Researcher: The target is a low-complexity protein from Poribacteria bacterium: MFLKLRKVKKINGYVVRPDANLKRAELTNTQLQGLNLSGANLFAAKLSSSDLSNVNLSNADLSNAKLDSAQLNYVILKNAKLEGANLSGAQLNYAVLTGARISRVVLRNASLRNADLKNADLRGTDLENANLSQANLSDCDLRGSDLQRANLSGANLSGAKLDGANLDKIQSSETTVLPDSFLLL

The starting design is a 68-residue minibinder: SEARELFKRIVKIAGVEMSEEQFEEFAAQFEKQFEEAKAKADGTGKLSEAQATAEAVLFVNEIQDEYD

Predicted structure:
Amino acid sequence: MFLKLRKVKKINGYVVRPDANLKRAELTNTQLQGLNLSGANLFAAKLSSSDLSNVNLSNADLSNAKLDSAQLNYVILKNAKLEGANLSGAQLNYAVLTGARISRVVLRNASLRNADLKNADLRGTDLENANLSQANLSDCDLRGSDLQRANLSGANLSGAKLDGANLDKIQSSETTVLPDSFLLL
Amino acid sequence: SEARELFKRIVKIAGVEMSEEQFEEFAAQFEKQFEEAKAKADGTGKLSEAQATAEAVLFVNEIQDEYD
């Protein structure tokens, strides 16, 4: 059986493939859409304003990465590590973030319309003025998060933990599903 | 079909080149997997747009892994 020849895809001189070592990579304002970066190490990578739409980043380490203003619509971040990342102003519409570790992340002014965040860890995350309309936040952990002025219209927060969260001036709708603990307030 | 059009879109975004014959073969495979995923979806028989797109991305990734 012959071994398959593997082409090494490079962007800005970096090898981009599953499990790639992209620690501290300089990928600002870079076209990365549609790539498979599952399991990649992107620790502290500079990805500001990059196009990561439709990228598979499942199980990737994006801890401390700079993703401010990045295009992440339809990205897969299932079980990804995002602790300490900056996603301020990022576009994550229709993203899959199920089970992601998003504690102490900056998502201020980010758009997460229709995103799937089921079971995500969002403790202490800054979601001020974020658009979470129609998002699935079921069973996520939002304790200590800042949701001030967030749009939660149509969002599903069933089973979510909200102790200590800042919910001042949120936008909600008749279709927003709140956790039982919120209804006891 | 919605699955076929979704597959076509993701193939284009990923920059995966294939012959028309390969495309039709993979599209048929994806349509089958897509319907199976819908049948298993939390009892509703529907996939959200996020979930549907993720299915297509993951399928195209498998193609990429086999031919890269």

Where do they meet?

Modeller: Every structure and outcome here is a computational prediction, with no assay behind it. The site is a patch of target loops. On binder helix 3, E49 hydrogen-bonds to target Y74 and lies against target Y74 and Y94, while A50 meets target Y94 and T53 meets target Y74. Binder A54, V57 and L58 gather around target I76, and binder N61 rests on target N36 and hydrogen-bonds to target N56. From helix 1, binder I13 contacts target Q33 and N54.

Researcher: Call the best design at each point the parent sequence. How does A14R+L58F compare?

Modeller: It scores far below the parent sequence. Binder A14, on helix 1, grazes target G34 and L58 leans on target I76, but with the swaps no reliable pose emerges. Either larger side chain might crowd the interface, and this candidate cannot separate them.

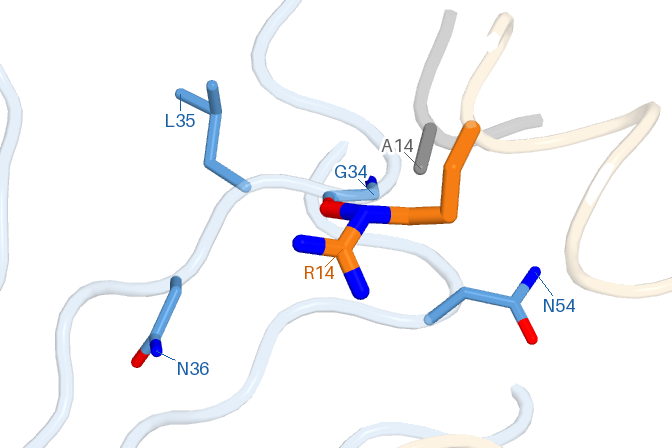
A14R near target G34, L35, N36 and N54, with the old side chain gray, the new one orange and target residues blue. The close-ups each come from a single predicted structure, whose polar contacts are dashed; the text follows the consensus of the predictions, so the two can differ.

Researcher: What about E49Y+N61Y?

Modeller: This candidate also scores far below the parent sequence. It replaces the binder's hydrogen-bond partners for target Y74 and N56 with bulky rings, and its placement becomes uncertain. Lost bonds or poor fit at either position could be responsible.

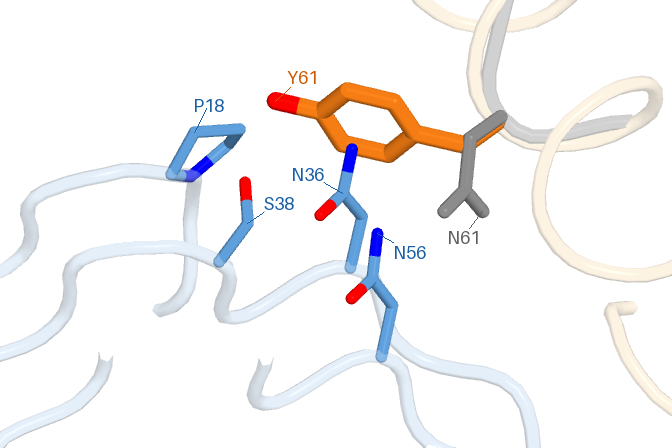
N61Y, laid onto the earlier design's pose, with target P18, N36, S38 and N56.

Researcher: And I13L?

Modeller: Its score falls far below that of the parent sequence. Isoleucine sits against target Q33 and N54, whereas leucine leaves the binder without a convincing pose. The two are equal in size, so the position of the branch probably matters.

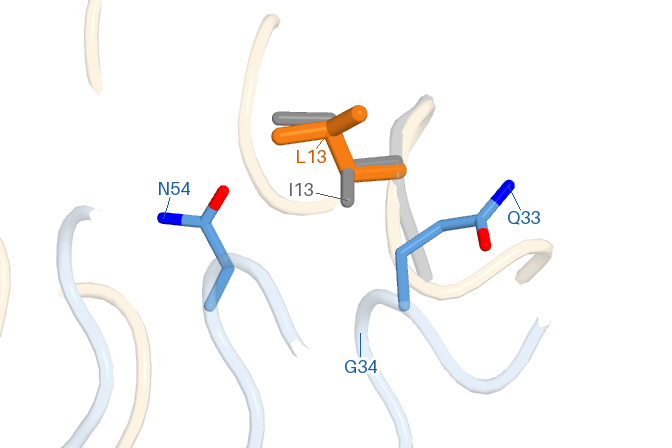
I13L with target Q33, G34 and N54.

Researcher: How does T53S+D65S fare?

Modeller: It scores above the parent sequence, and both helix 3 swaps carry forward. Binder S53 keeps the contact with target Y74 despite losing a methyl group. D65 brushes target R6, P18 and N36, while S65 makes no lasting contact. The contacts don't explain the gain, and neither swap can be credited alone.

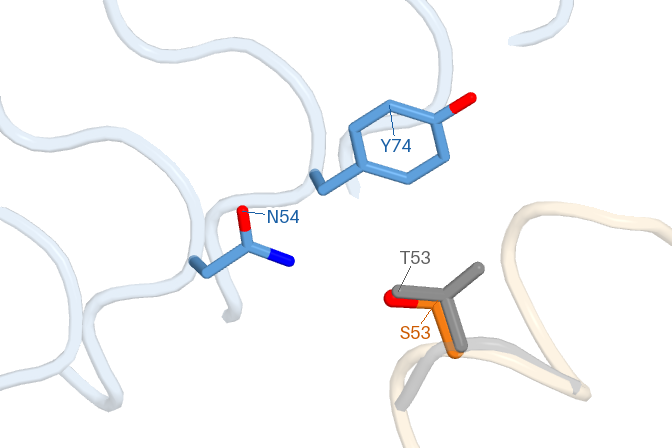
T53S with target N54 and Y74.

Researcher: What does L58K do?

Modeller: That swap scores far below the parent sequence. Leucine offers target I76 a hydrophobic partner, and with lysine the binder cannot be placed confidently. A charge is presumably costly against this nonpolar side chain.

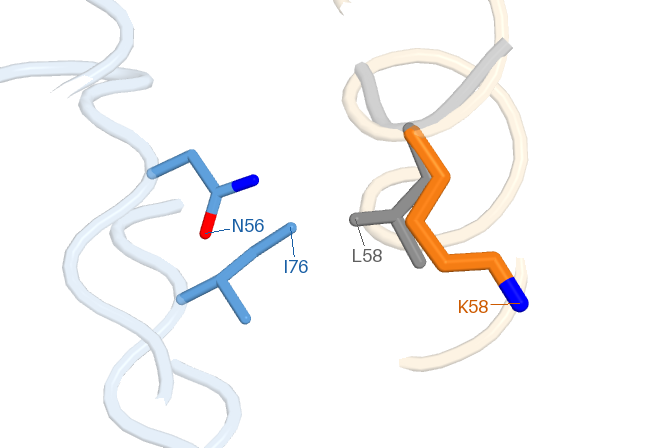
L58K with target N56 and I76.

Researcher: And I10T+D42H?

Modeller: The pair scores about level with the parent sequence and is not kept. Binder I10, on helix 1, skims target N54, and D42, in a loop, skims target K118. Neither replacement holds a steady contact. Binder A14 settles against target G34 and V57 against target N54, with no net benefit.

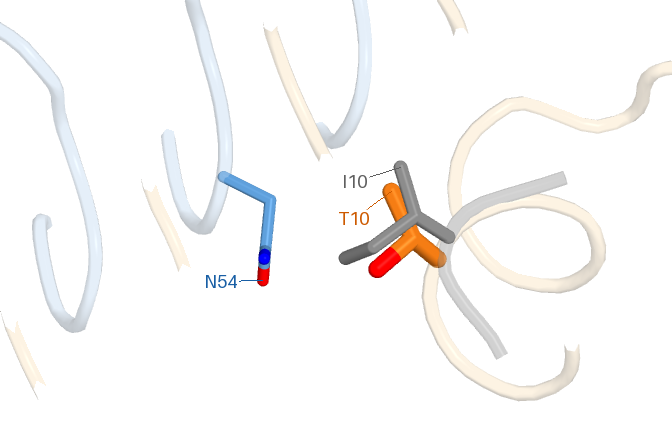
I10T with target N54.

Researcher: What happens with I10Q?

Modeller: This one scores above the parent sequence and takes its place. Glutamine's amide hydrogen-bonds to target N54, which isoleucine only grazes. Binder A14 and V57 again gain contacts with target G34 and N54, respectively. Since those also appear in the previous candidate without an improvement, the hydrogen bond is the likelier cause.

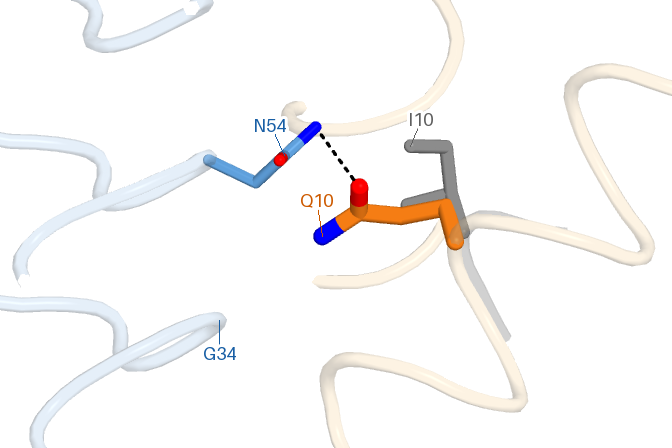
I10Q with target G34 and N54.

Researcher: How about V57I?

Modeller: It scores above the parent sequence, so I57 carries forward. Both residues contact target N54 and I76 from helix 3. Isoleucine keeps valine's branching near the backbone and adds one carbon, which may fill the space between the same partners more snugly.

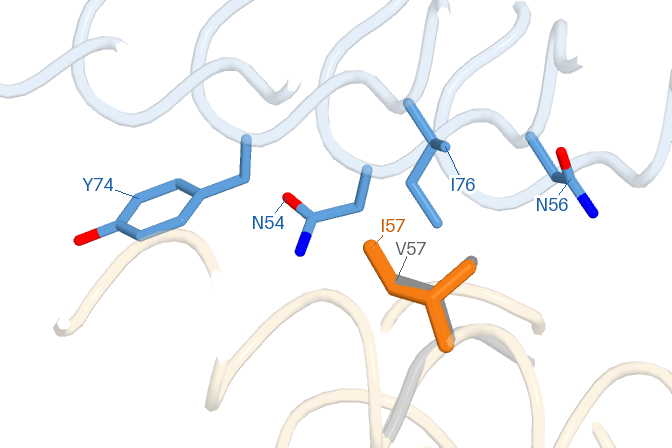
V57I with target N54, N56, Y74 and I76.

Researcher: Where does L58F+Y67R land?

Modeller: Roughly even with the parent sequence, which stays. Binder F58 rests on target I76 as leucine does. At the end of helix 3, Y67 lightly touches target L5 and R6, while R67 finds no regular partner. Phenylalanine seems acceptable at 58, which points to A14R as the trouble in A14R+L58F, although the background differs.

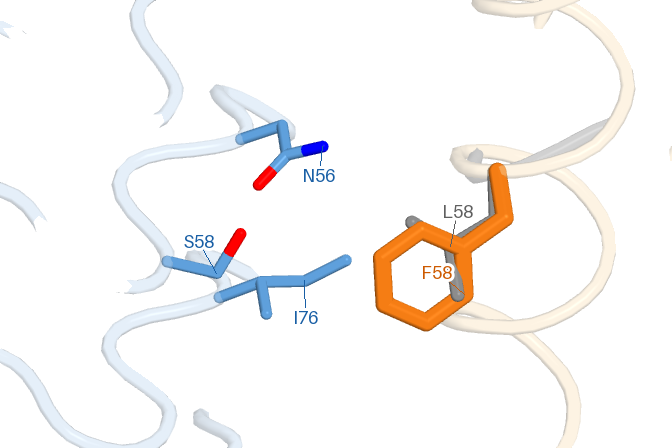
L58F with target N56, S58 and I76.

Researcher: And D68L?

Modeller: The score is essentially unchanged, and the parent sequence stands. Aspartate, at the binder's tail, has only a glancing contact with target R6, and leucine has no persistent one. Any attraction between those opposite charges apparently contributes little.

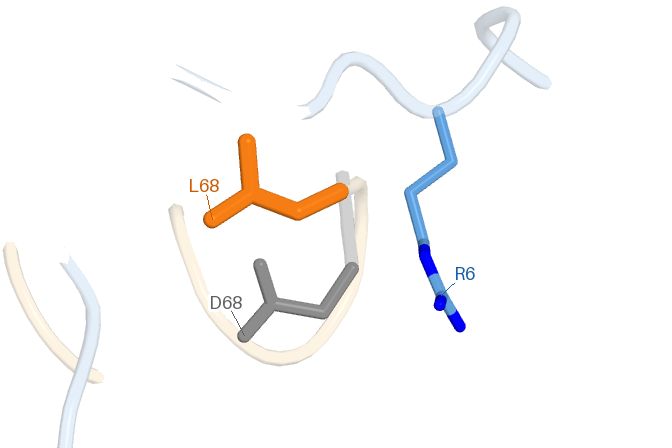
D68L with target R6.

Researcher: What comes of E49Q?

Modeller: It scores on a par with the parent sequence, so E49 remains. Glutamine keeps the hydrogen bond to target Y74 and the contact with target Y94, though it no longer packs against Y74. The negative charge looks dispensable.

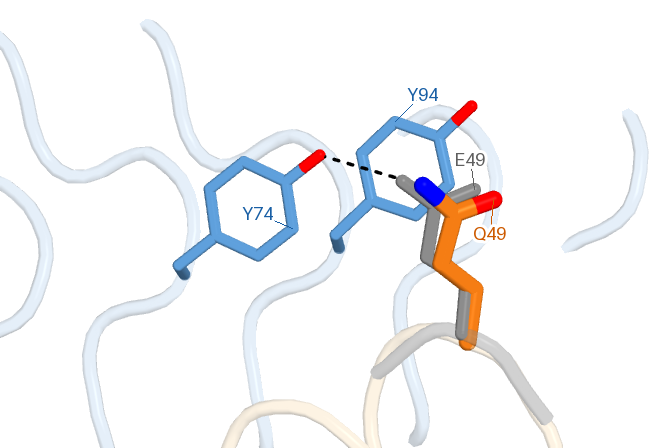
E49Q with target Y74 and Y94.

Researcher: How does Q10L+D68Q do?

Modeller: This candidate scores below the parent sequence. Binder L10 touches target N54, but its side chain cannot hydrogen-bond, and A14 loses its contact with target G34. At the tail, Q68 brushes target R6 and K7, where aspartate brushes R6. The lost hydrogen bond is the likelier cause, though the swaps come together.

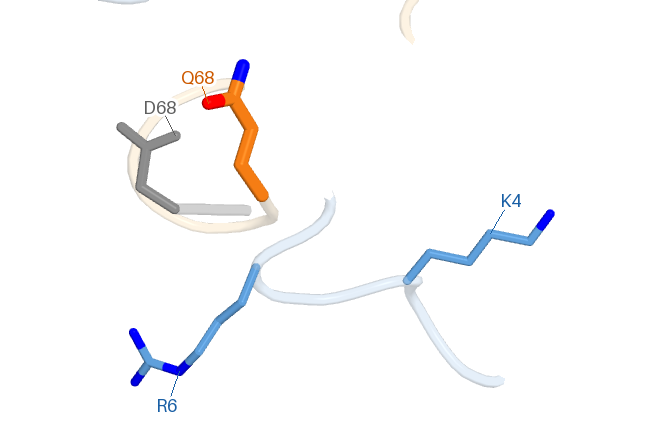
D68Q with target K4 and R6.

Researcher: What about I57W?

Modeller: Tryptophan scores far below the parent sequence. Isoleucine fits against target N54 and I76, whereas this candidate has no dependable pose. The double ring is probably too large for that space.

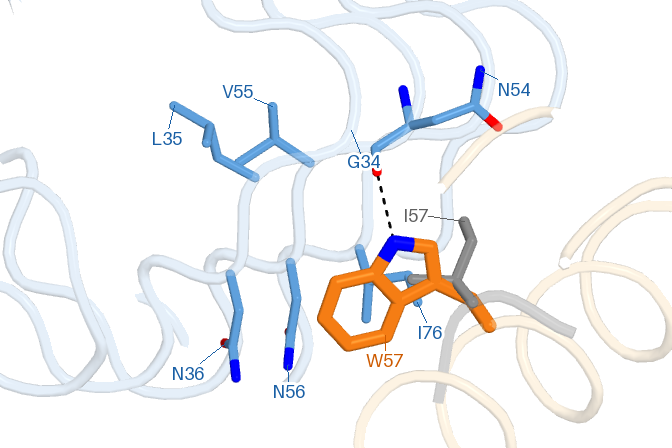
I57W with target G34, L35, N36, N54, V55, N56 and I76.

Researcher: And A14D?

Modeller: It scores far below the parent sequence. Alanine lies close against target G34, but aspartate hardly reaches it. Binder I13 also loses target Q33, while binder M18 and I63 pick up target L3, suggesting a shifted pose. Glycine leaves the target's backbone exposed, and a close approach there seems to need a small, uncharged partner.

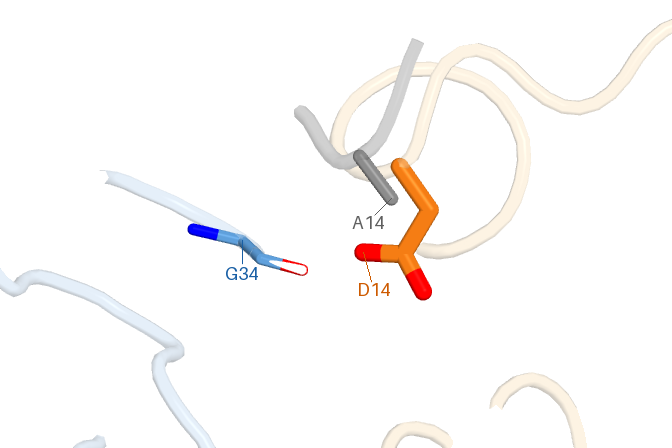
A14D with target G34.

Researcher: What does D68N give?

Modeller: A score much like that of the parent sequence, which is retained. Aspartate grazes target R6, and asparagine grazes target R6 and K7. As with leucine, removing this terminal side chain's charge seems to matter little.

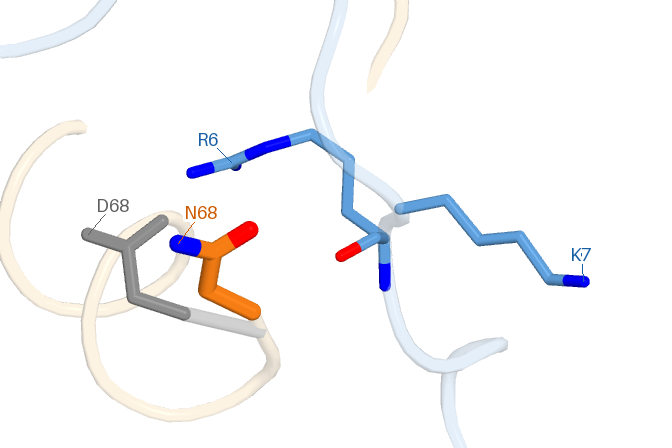
D68N with target R6 and K7.

Researcher: How does E49D compare?

Modeller: It roughly ties with the parent sequence and is not adopted. The shorter aspartate stays against target Y94 but gives up both the hydrogen bond and the packing with target Y74. That bond therefore appears optional, and the Y94 contact is what glutamate, glutamine and aspartate share.

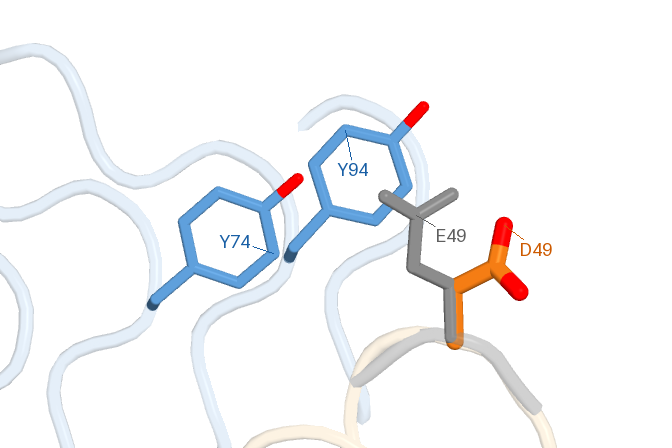
E49D with target Y74 and Y94.

Researcher: And I57Q?

Modeller: The candidate scores far below the parent sequence. Glutamine still contacts target N54 and I76, and adds hydrogen bonds to the backbone of target N54 and V55. On binder helix 1, however, Q10 loses its bond to target N54, I13 loses target Q33 and A14 loses target G34. The new bonds seem to come at the cost of seating that helix.

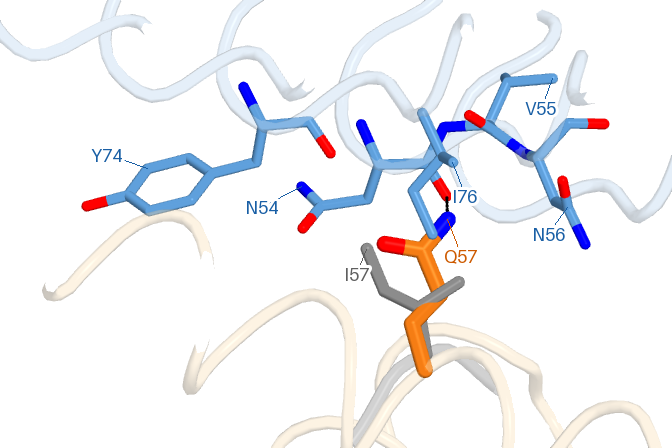
I57Q with target N54, V55, N56, Y74 and I76.

Researcher: Which design is best overall?

Modeller: The one carrying I10Q+T53S+V57I+D65S, which scores far above the starting design and has a confidently predicted interface: SEARELFKRQVKIAGVEMSEEQFEEFAAQFEKQFEEAKAKADGTGKLSEAQASAEAILFVNEIQSEYD

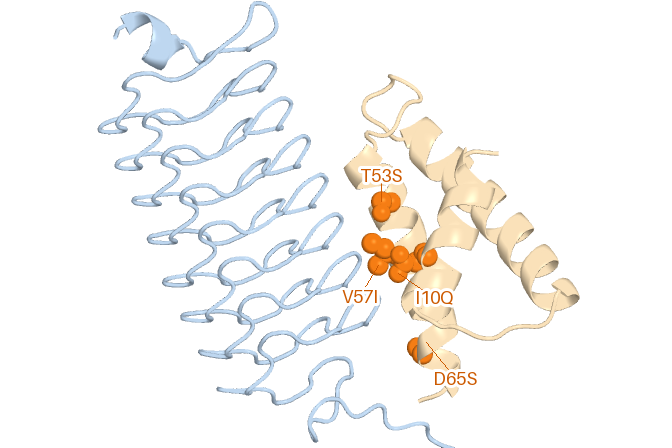
The whole final complex, with the target pale blue, the binder pale orange and the side chains that differ from the start as orange spheres.

Researcher: So what does this target want from a binder?

Modeller: The predictions favor two helices seated together on its loops. On binder helix 3, A54, I57 and L58 form a nonpolar patch around target I76. Isoleucine does best of the residues tried at 57, where tryptophan and glutamine should be avoided, and 58 appears to accept leucine or phenylalanine but not lysine.

On binder helix 1, they favor glutamine at 10 to hydrogen-bond with target N54, isoleucine over leucine at 13, and a small alanine at 14 against target G34, where larger, charged residues are best avoided.

Binder E49, A50 and S53 cover target Y74 and Y94, with glutamine or aspartate also tolerated at 49. Binder N61 bonds to target N56, though its importance is never isolated, and tyrosines at both 49 and 61 are disfavored. The binder's tail offers little predicted gain.